# Mutating a nanobody against a proline-rich loop of a DUF952 protein

A proline in a loop of the target, a DUF952 domain-containing protein from Demequina, sat at the center of this binding site, surrounded by side chains from a nanobody. Every structure and binding effect described here was predicted by a model, and none was measured in an experiment.

Target sequence: MNLENREYYYHLALAEFWPPAPGEPYEQSTIDSTLQQEGYIHLSRASQVRHVADKFYKGREDVILLTIDSELLDSRVEFEKSPDHELPFPHLFGPIMQRAVIHTDRVQLDEDGLLLLDQLLPV

Starting nanobody: QVQLQESGGGLVQAGGSLRLSCAASGNISSIIQMGWYRQAPGKEREFVAGILNEFTNYADSVKGRFTISRDNAKNTVYLQMNSLKPEDTAVYYCAAETTTPEGLYWGQGTQVTVSS

A model of the two together, with the target as the first chain:
């Protein structure tokens, strides 16, 4: 297995929802939405996080970037196209168990009020 | 496997303070998050506070009065409980979420009693 090619997904979580209580899964989707309401948790590949951050999370100081190991997810992932992005997004049809989140970063803002992601995501 | 040992419970008057401790031992590297639940007589066990690295979360009923903290060198978490109310009377349980298949471990609990 080549660990350098291991697939990771990303999620922008609000600090009020991360971490869940011990023993509880994470069940939030895109800002203001839940797994129950949407039927899935919206995830991103590294190249897609900027688009989501700028569209929904601009100016926020309470955002945590979750790095998710796709091999530790317990539910199916389906790639589904969104109208405003050229590539499909990974949608997780179940909750994120805490063990699947292998790294977290508190996201700072740049001087223009945008989420500062450059050093947190692979090239 | 993880073992959790709580201490610091007792009887205190309303408005007073207590500090609970929970020492973890065993497979420490598997621990993702530690925290506290409580259970009053006749009620469901409810979440109180959790800590994962620098991130903390609190139940609304204790926010502003309770503070969770962690000493990584001692593998111990603390719950500083201030401005205690009779409604805080409960058995307080330490909990640890782990990467293992068992998932979640509990301590035996420590009684906190707040008299009016």
């Amino acid at each position: 297995m080549n660990l350098e090619n291991r697939e990771y997904y990303y999620h922008l979580a609000l600090a009020e929802f991360w971490p869940p209580a011990p023993g509880e899964p994470y069940e939030q989707s895109t800002i203001d939405s839940t797994l129950q309401q949407e039927g899935y948790i919206h995830l991103s590949r590294a190249s897609q996080v900027r688009h989501v951050a700028d569209k929904f999370y601009k100016g926020r100081e309470d955002v945590i970037l979750l790095t998710i190991d796709s091999e530790l997810l317990d539910s199916r992932v389906e790639f589904e196209k969104s109208p405003d992005h050229e590539l499909p997004f990974p949608h997780l049809f179940g909750p994120i168990m805490q063990r699947a989140v292998i790294h977290t970063d508190r996201v700072q803002l740049d001087e223009d009020g945008l989420l500062l992601l450059d050093q947190l995501l692979p090239v | 496997q993880v073992q959790l040992q709580e201490s610091g419970g007792g009887l205190v008057q309303a408005g007073g303070s207590l500090r609970l401790s929970c020492a973890a031992s065993g497979n420490i590297s598997s621990i993702i998050q530690m925290g506290w639940y409580r259970q009053a007589p006749g009620k469901e066990r409810e979440f109180v506070a959790g800590i994962l690295n620098e991130f903390t979360n609190y139940a609304d009923s204790v926010k502003g009065r309770f503070t969770i903290s962690r000493d990584n060198a001692k593998n111990t978490v603390y719950l500083q409980m201030n401005s205690l109310k009779p409604e805080d009377t409960a058995v307080y349980y330490c909990a640890a979420e782990t990467t293992t298949p068992e998932g979640l471990y509990w301590g035996q609990g420590t009684q906190v009693t707040v008299s009016s």

Residues are numbered sequentially along each chain, without an antibody numbering scheme. The central proline was target P22, in a loop that also included W18, P19, P20, A21 and G23. Nearby, the target presented Q98 and R99 on a helix, and I64, T104 and R106 on strands. All mutations were in the binder, and each mutant was built on the best design so far.

## 1. I32H

Binder I32, in CDR1, rested against target Q98 and R99. When I32H was applied, contact with the target was predicted to weaken, and isoleucine stayed.

Histidine packed against target Q98 and hydrogen-bonded to it, but left R99. Elsewhere, binder N57 gained a hydrogen bond to the target E16 backbone and binder E102 a salt bridge with target R99, while binder E97 lost its packing against target Q98. The new polar contacts apparently did not repay the lost packing.

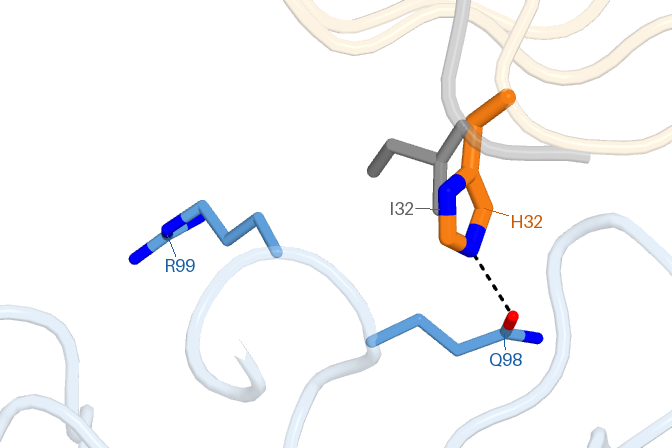
I32H beside target Q98 and R99, with the old side chain in gray, the new one in orange and target residues in blue. In every panel, a dashed line is a polar contact in that particular model; the discussion ignores those that don't recur across predictions.

## 2. L104A

Binder L104, in CDR3, lay against target P22 and G23. The modelled interface after L104A was far less stable, so the mutation was dropped.

The mutant could not be placed reliably on the target, leaving its contacts unknown. Alanine was probably too short to cover the proline ring as leucine had.

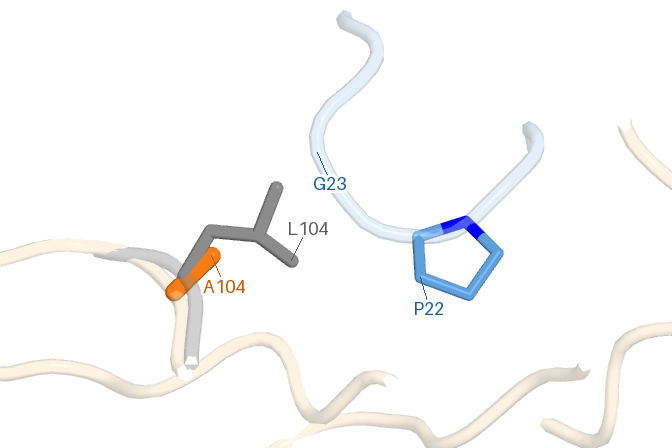
L104A laid onto the earlier design's pose, with target P22 and G23.

## 3. L52G

Binder L52, in CDR2, touched target W18 and P19. Once L52G was in the sequence, predicted affinity was much lower, and the starting design remained in place.

No dependable binding arrangement emerged. Glycine has no side-chain carbon to set against target P19 and makes a backbone more flexible, and either effect may have contributed.

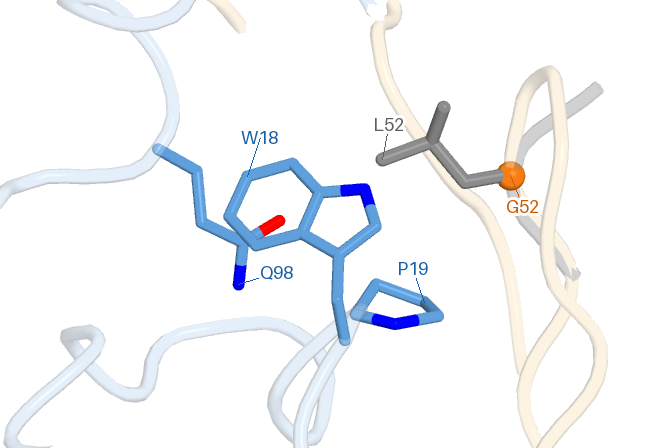
L52G on the earlier design's pose, near target W18, P19 and Q98.

## 4. F55G

Binder F55, in CDR2, bridged the target's loop and strands, contacting W18, P19, I64, T104 and R106. Relative to the best design so far, F55G greatly weakened the predicted association and was discarded.

The model gave no trustworthy complex. Removing the ring presumably uncovered a largely nonpolar patch, formed in part by the target's tryptophan, its isoleucine and the hydrocarbon stem of its arginine.

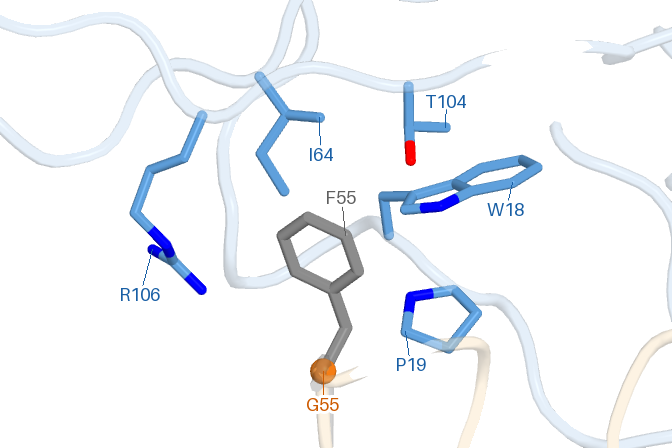
F55G on the earlier design's pose, with target W18, P19, I64, T104 and R106.

## 5. I32T+Q33W+F55E

Binder I32 touched the target helix, and binder F55 covered the patch around target W18. Binder Q33, in CDR1, lay against target P19 and P22 and hydrogen-bonded to the target's P20 backbone and Q98. I32T+Q33W+F55E rendered the binder far less potent at binding in the prediction, and none of these mutations was kept.

Its position on the target was uncertain. Tryptophan could have crowded the loop, and glutamate brought charge to a nonpolar patch, but the individual effects could not be separated.

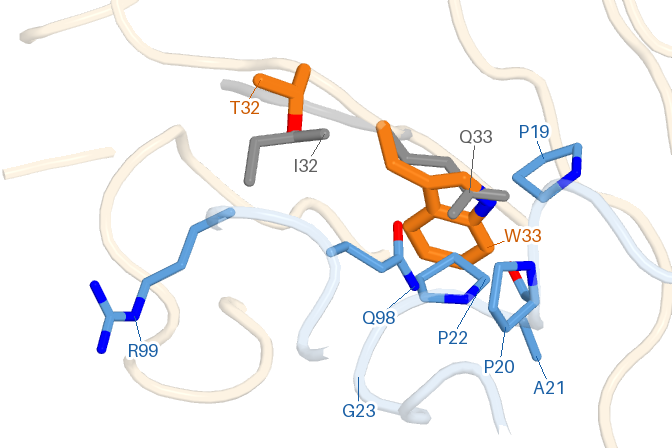
Q33W and I32T on the earlier design's pose, with target P19 through G23, Q98 and R99.

## 6. N57D

Binder N57, in CDR2, hydrogen-bonded to the backbone of target P19. With N57D applied, contact with the target was expected to weaken sharply, so asparagine stayed.

No reliable structure was available, but chemistry suggests a reason. A proline within a chain has no backbone NH and offers only its carbonyl, an acceptor. Asparagine can donate a hydrogen bond to that oxygen, whereas charged aspartate cannot.

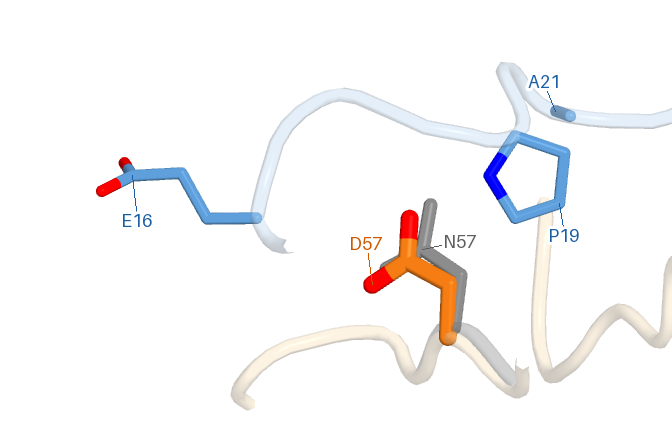
N57D on the earlier design's pose, near target E16, P19 and A21.

## 7. E97G

Binder E97, in CDR3, packed against target P22 and Q98 and hydrogen-bonded to the target's G23 backbone and Q98. The interface after E97G was predicted to be more stable, and this mutant became the best design so far.

Glycine only grazed target P22 and G23, so new contacts did not explain the gain. Perhaps stripping water from the glutamate had cost more than its hydrogen bonds returned.

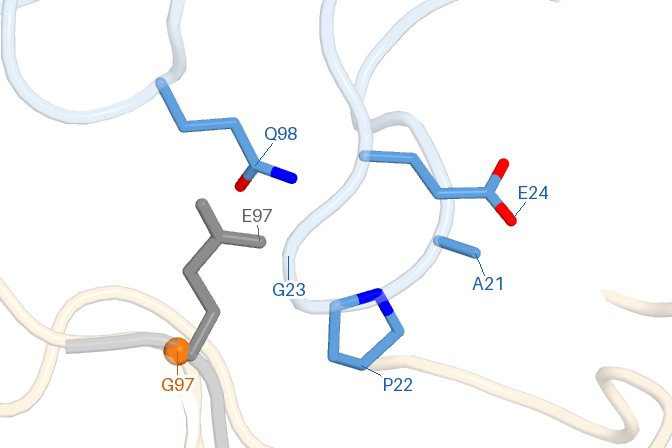
E97G with target A21, P22, G23, E24 and Q98.

## 8. L52V+F55P+T99S

Binder L52 and F55 both contacted target W18 and P19, while binder T99, in CDR3, just brushed target R99. Once L52V+F55P+T99S was in the sequence, computed affinity was far lower, and the set was dropped.

The model found no convincing placement. Loss of the aromatic ring was a likely contributor, given F55G, although the other mutations may have shared the blame.

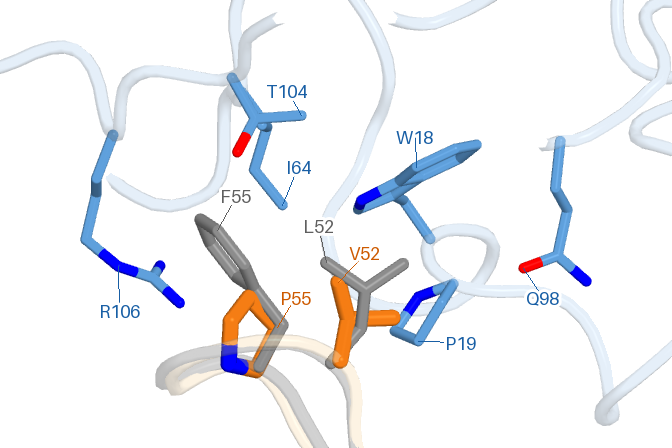
F55P and L52V on the earlier design's pose, with target W18, P19, I64, T104 and R106.

## 9. F55Y

Binder F55 still lay among target W18, P19, I64, T104 and R106, and F55Y added only a hydroxyl to its ring. Relative to the best design so far, this greatly weakened the modelled association, so phenylalanine was retained.

The tyrosine's contacts could not be established with confidence. The patch may have offered neither room nor a suitable partner for the hydroxyl, a reminder that a conservative substitution can be costly.

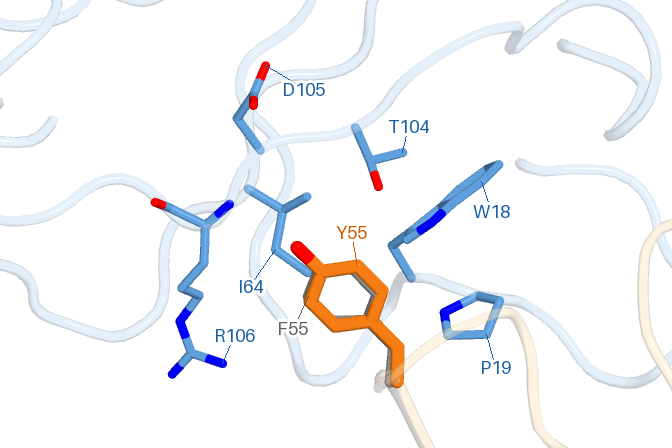
F55Y with target W18, P19, I64, T104, D105 and R106.

## 10. F55N+A95P+T99I

Binder F55 covered the target W18 patch, while in CDR3 binder A95 and T99 made glancing contact with target P22 and R99, respectively. F55N+A95P+T99I was predicted to render the binder much less potent at binding and was not carried forward.

No clear binding mode emerged. Asparagine probably could not replace the ring's nonpolar surface, and proline may have distorted the base of CDR3, but neither was tested alone.

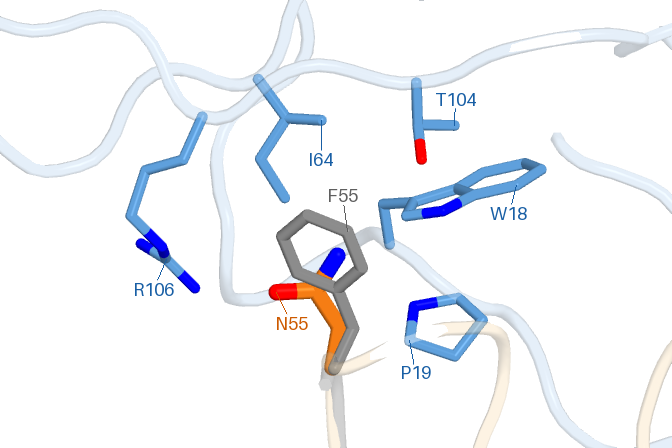
F55N on the earlier design's pose, among target W18, P19, I64, T104 and R106.

## 11. L52A

Binder L52 leaned on target W18 and P19. When L52A was applied, contact with the target was predicted to strengthen, and the mutation joined E97G in the best design so far.

Alanine kept only the contact with target P19. Binder N57 gained a hydrogen bond to the target E16 backbone and binder A95 settled against target P22, while binder Q33 lost its packing on target P19. A smaller side chain may have let the nanobody seat differently. The contrast with L52G suggested that the remaining methyl group mattered, for packing or for backbone stiffness.

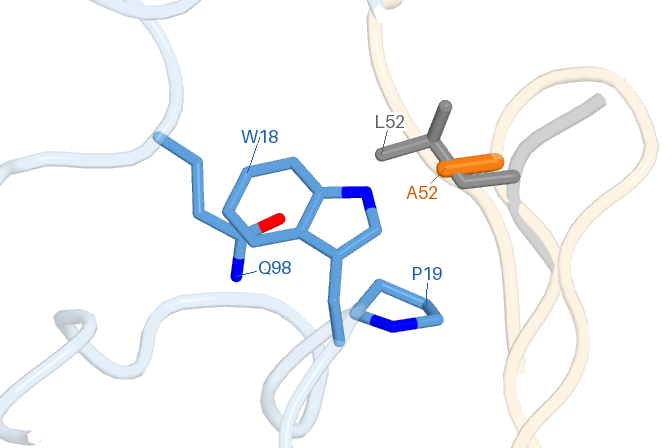
L52A beside target W18, P19 and Q98.

## 12. G97L+P101N+E102D

Binder G97, P101 and E102, all in CDR3, had no consistent contact with the target at this stage. The computed interface after G97L+P101N+E102D was more stable, and all three mutations were carried forward.

Leucine packed against target P22 and Q98, while binder N101 and D102 made no lasting contact. Binder Q33 and N57 gained packing on target P19, and the hydrogen bond from binder framework residue Y37 moved from the backbone of target P22 to that of G23. Binder I32 lost its contact with target Q98, and binder N57 its bond to target E16. Leucine plausibly restored the original glutamate's packing without its charge, though the gain could be credited only to the set.

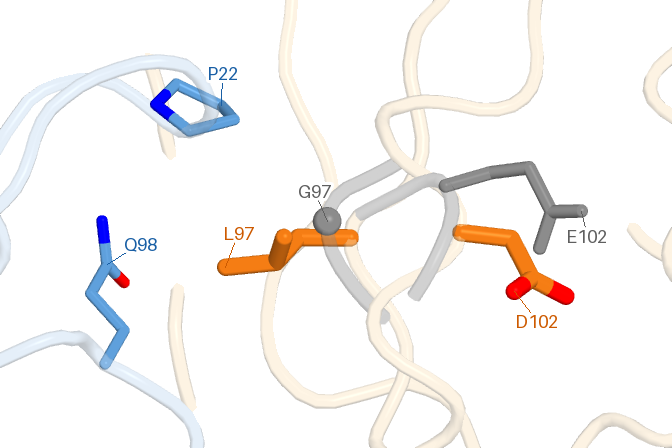
G97L and E102D with target P22 and Q98.

## 13. G35P+A52N+L97F

Binder G35, in CDR1, lightly touched target P22. Binder A52 rested on target P19, and binder L97 on target P22 and Q98. With G35P+A52N+L97F in the sequence, expected affinity was much lower, and the mutant was set aside.

The complex could not be modelled reliably. Each mutation added bulk near the target loop, so crowding was one possible cause, and backbone strain from the new proline another.

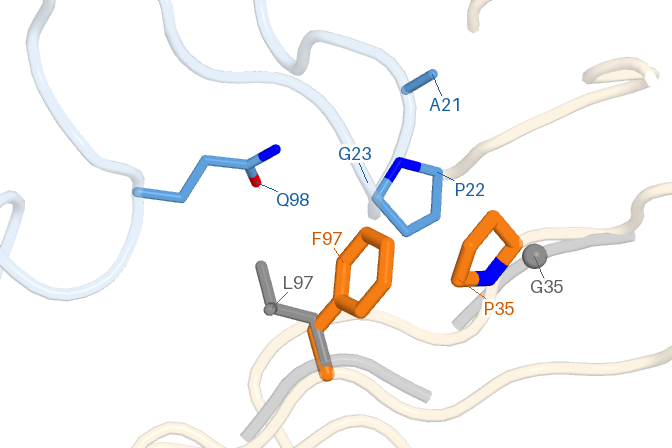
L97F and G35P on the earlier design's pose, with target A21, P22, G23 and Q98.

## 14. G35N

G35N placed a polar side chain where binder G35 had only skimmed target P22. Relative to the best design so far, it severely weakened the predicted association, and glycine stayed.

The mutant's placement remained unresolved. Glycine's value here may have been the space it left for the target's proline.

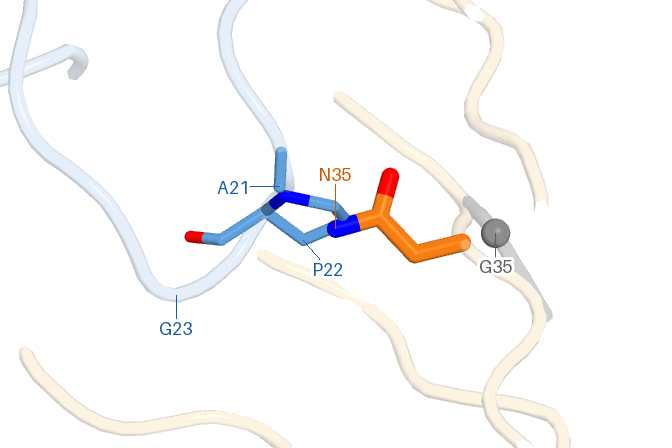
G35N on the earlier design's pose, near target A21, P22 and G23.

## 15. N57I

Binder N57 now both packed against target P19 and hydrogen-bonded to its backbone. N57I rendered the binder less potent at binding in the model and was not kept.

Isoleucine lay against target P19 and P20 but lost the hydrogen bond. Together with N57D, this suggested that the position favored a donor, and that a nonpolar replacement did less harm than a negative one.

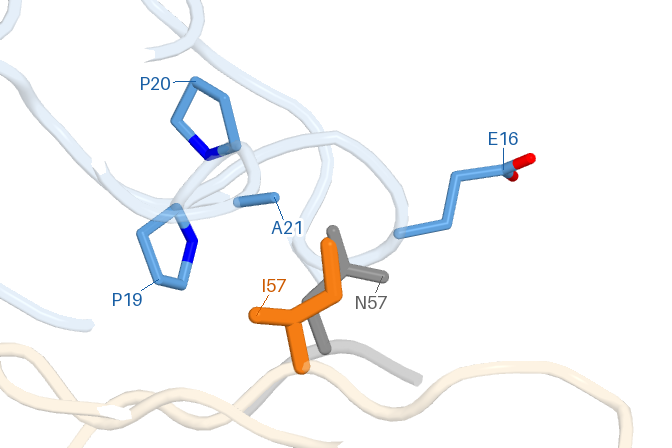
N57I with target E16, P19, P20 and A21.

## 16. I32V+F55Y+L104A

Binder I32 contacted target R99, binder F55 met target W18, I64 and R106, and binder L104 covered target P22 and G23. When I32V+F55Y+L104A was applied, contact with the target was predicted to weaken greatly, and the set was discarded.

No credible arrangement was found. F55Y and L104A had each been very costly alone and probably remained so, while the effect of I32V was unknown.

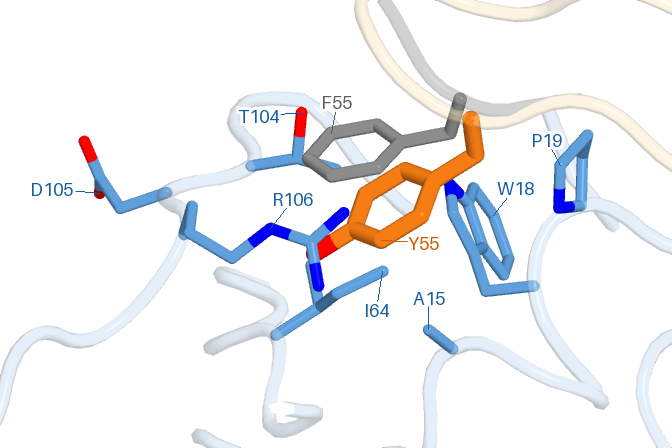
F55Y on the earlier design's pose, with target residues including W18, I64 and R106.

## 17. N101I

Binder N101 had no persistent contact with the target. The modelled interface after N101I was about as stable as before, and asparagine was retained.

Isoleucine found no steady partner either, which probably explained why the change mattered so little.

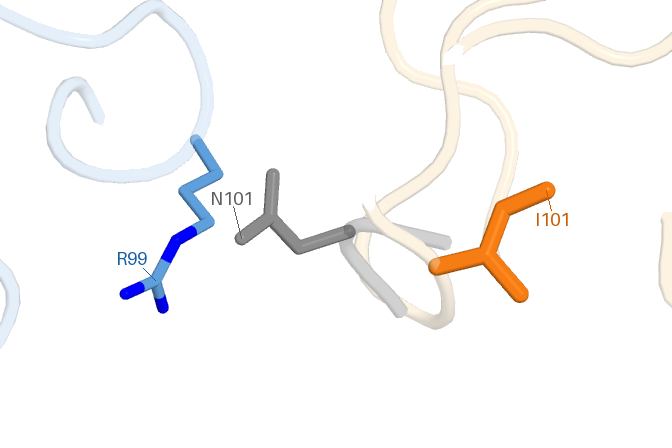
N101I with target R99.

## The final design and what the target favors

The best design overall was mutant 12, which differed from the start by L52A+E97L+P101N+E102D. It was predicted to bind far better than the starting nanobody, and its interface was modelled with confidence.

Final nanobody: QVQLQESGGGLVQAGGSLRLSCAASGNISSIIQMGWYRQAPGKEREFVAGIANEFTNYADSVKGRFTISRDNAKNTVYLQMNSLKPEDTAVYYCAALTTTNDGLYWGQGTQVTVSS

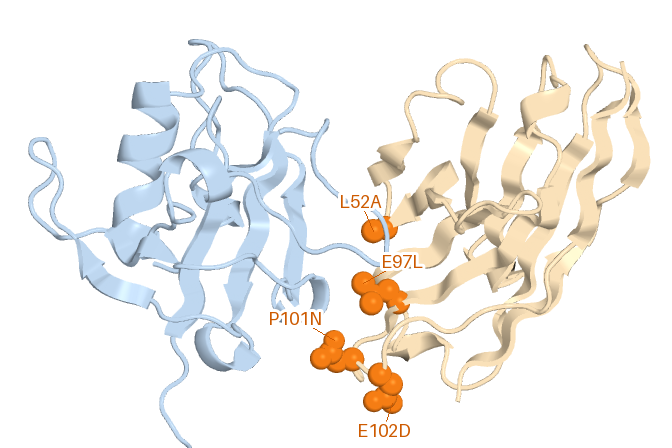
The whole final complex, with the target in pale blue, the binder in pale orange and side chains that differ from the start as orange spheres.

The predictions favored a largely nonpolar enclosure for target P22, built from binder Y37, F47, L97 and L104, with G35 apparently leaving room. At binder position 97, glycine did better than glutamate, and leucine did better again as part of a combination. Neutral polar groups held the target loop's backbone: binder Q33 bonded to target P20 (and also to Q98), binder Y37 to target G23, and binder N57 to target P19. Binder N53 added a hydrogen bond to target T104. The roles of binder Q33, Y37, F47 and N53 rested on modelled contacts, since none was mutated alone.

Elsewhere in the binder, the predictions favored phenylalanine at 55 against target W18, I64 and R106, alanine at 52 against target P19, and isoleucine over histidine at 32 beside target R99. They argued against glycine at 52, glycine or even tyrosine at 55, loss of the donor at 57, added bulk at 35 and shortening the leucine at 104.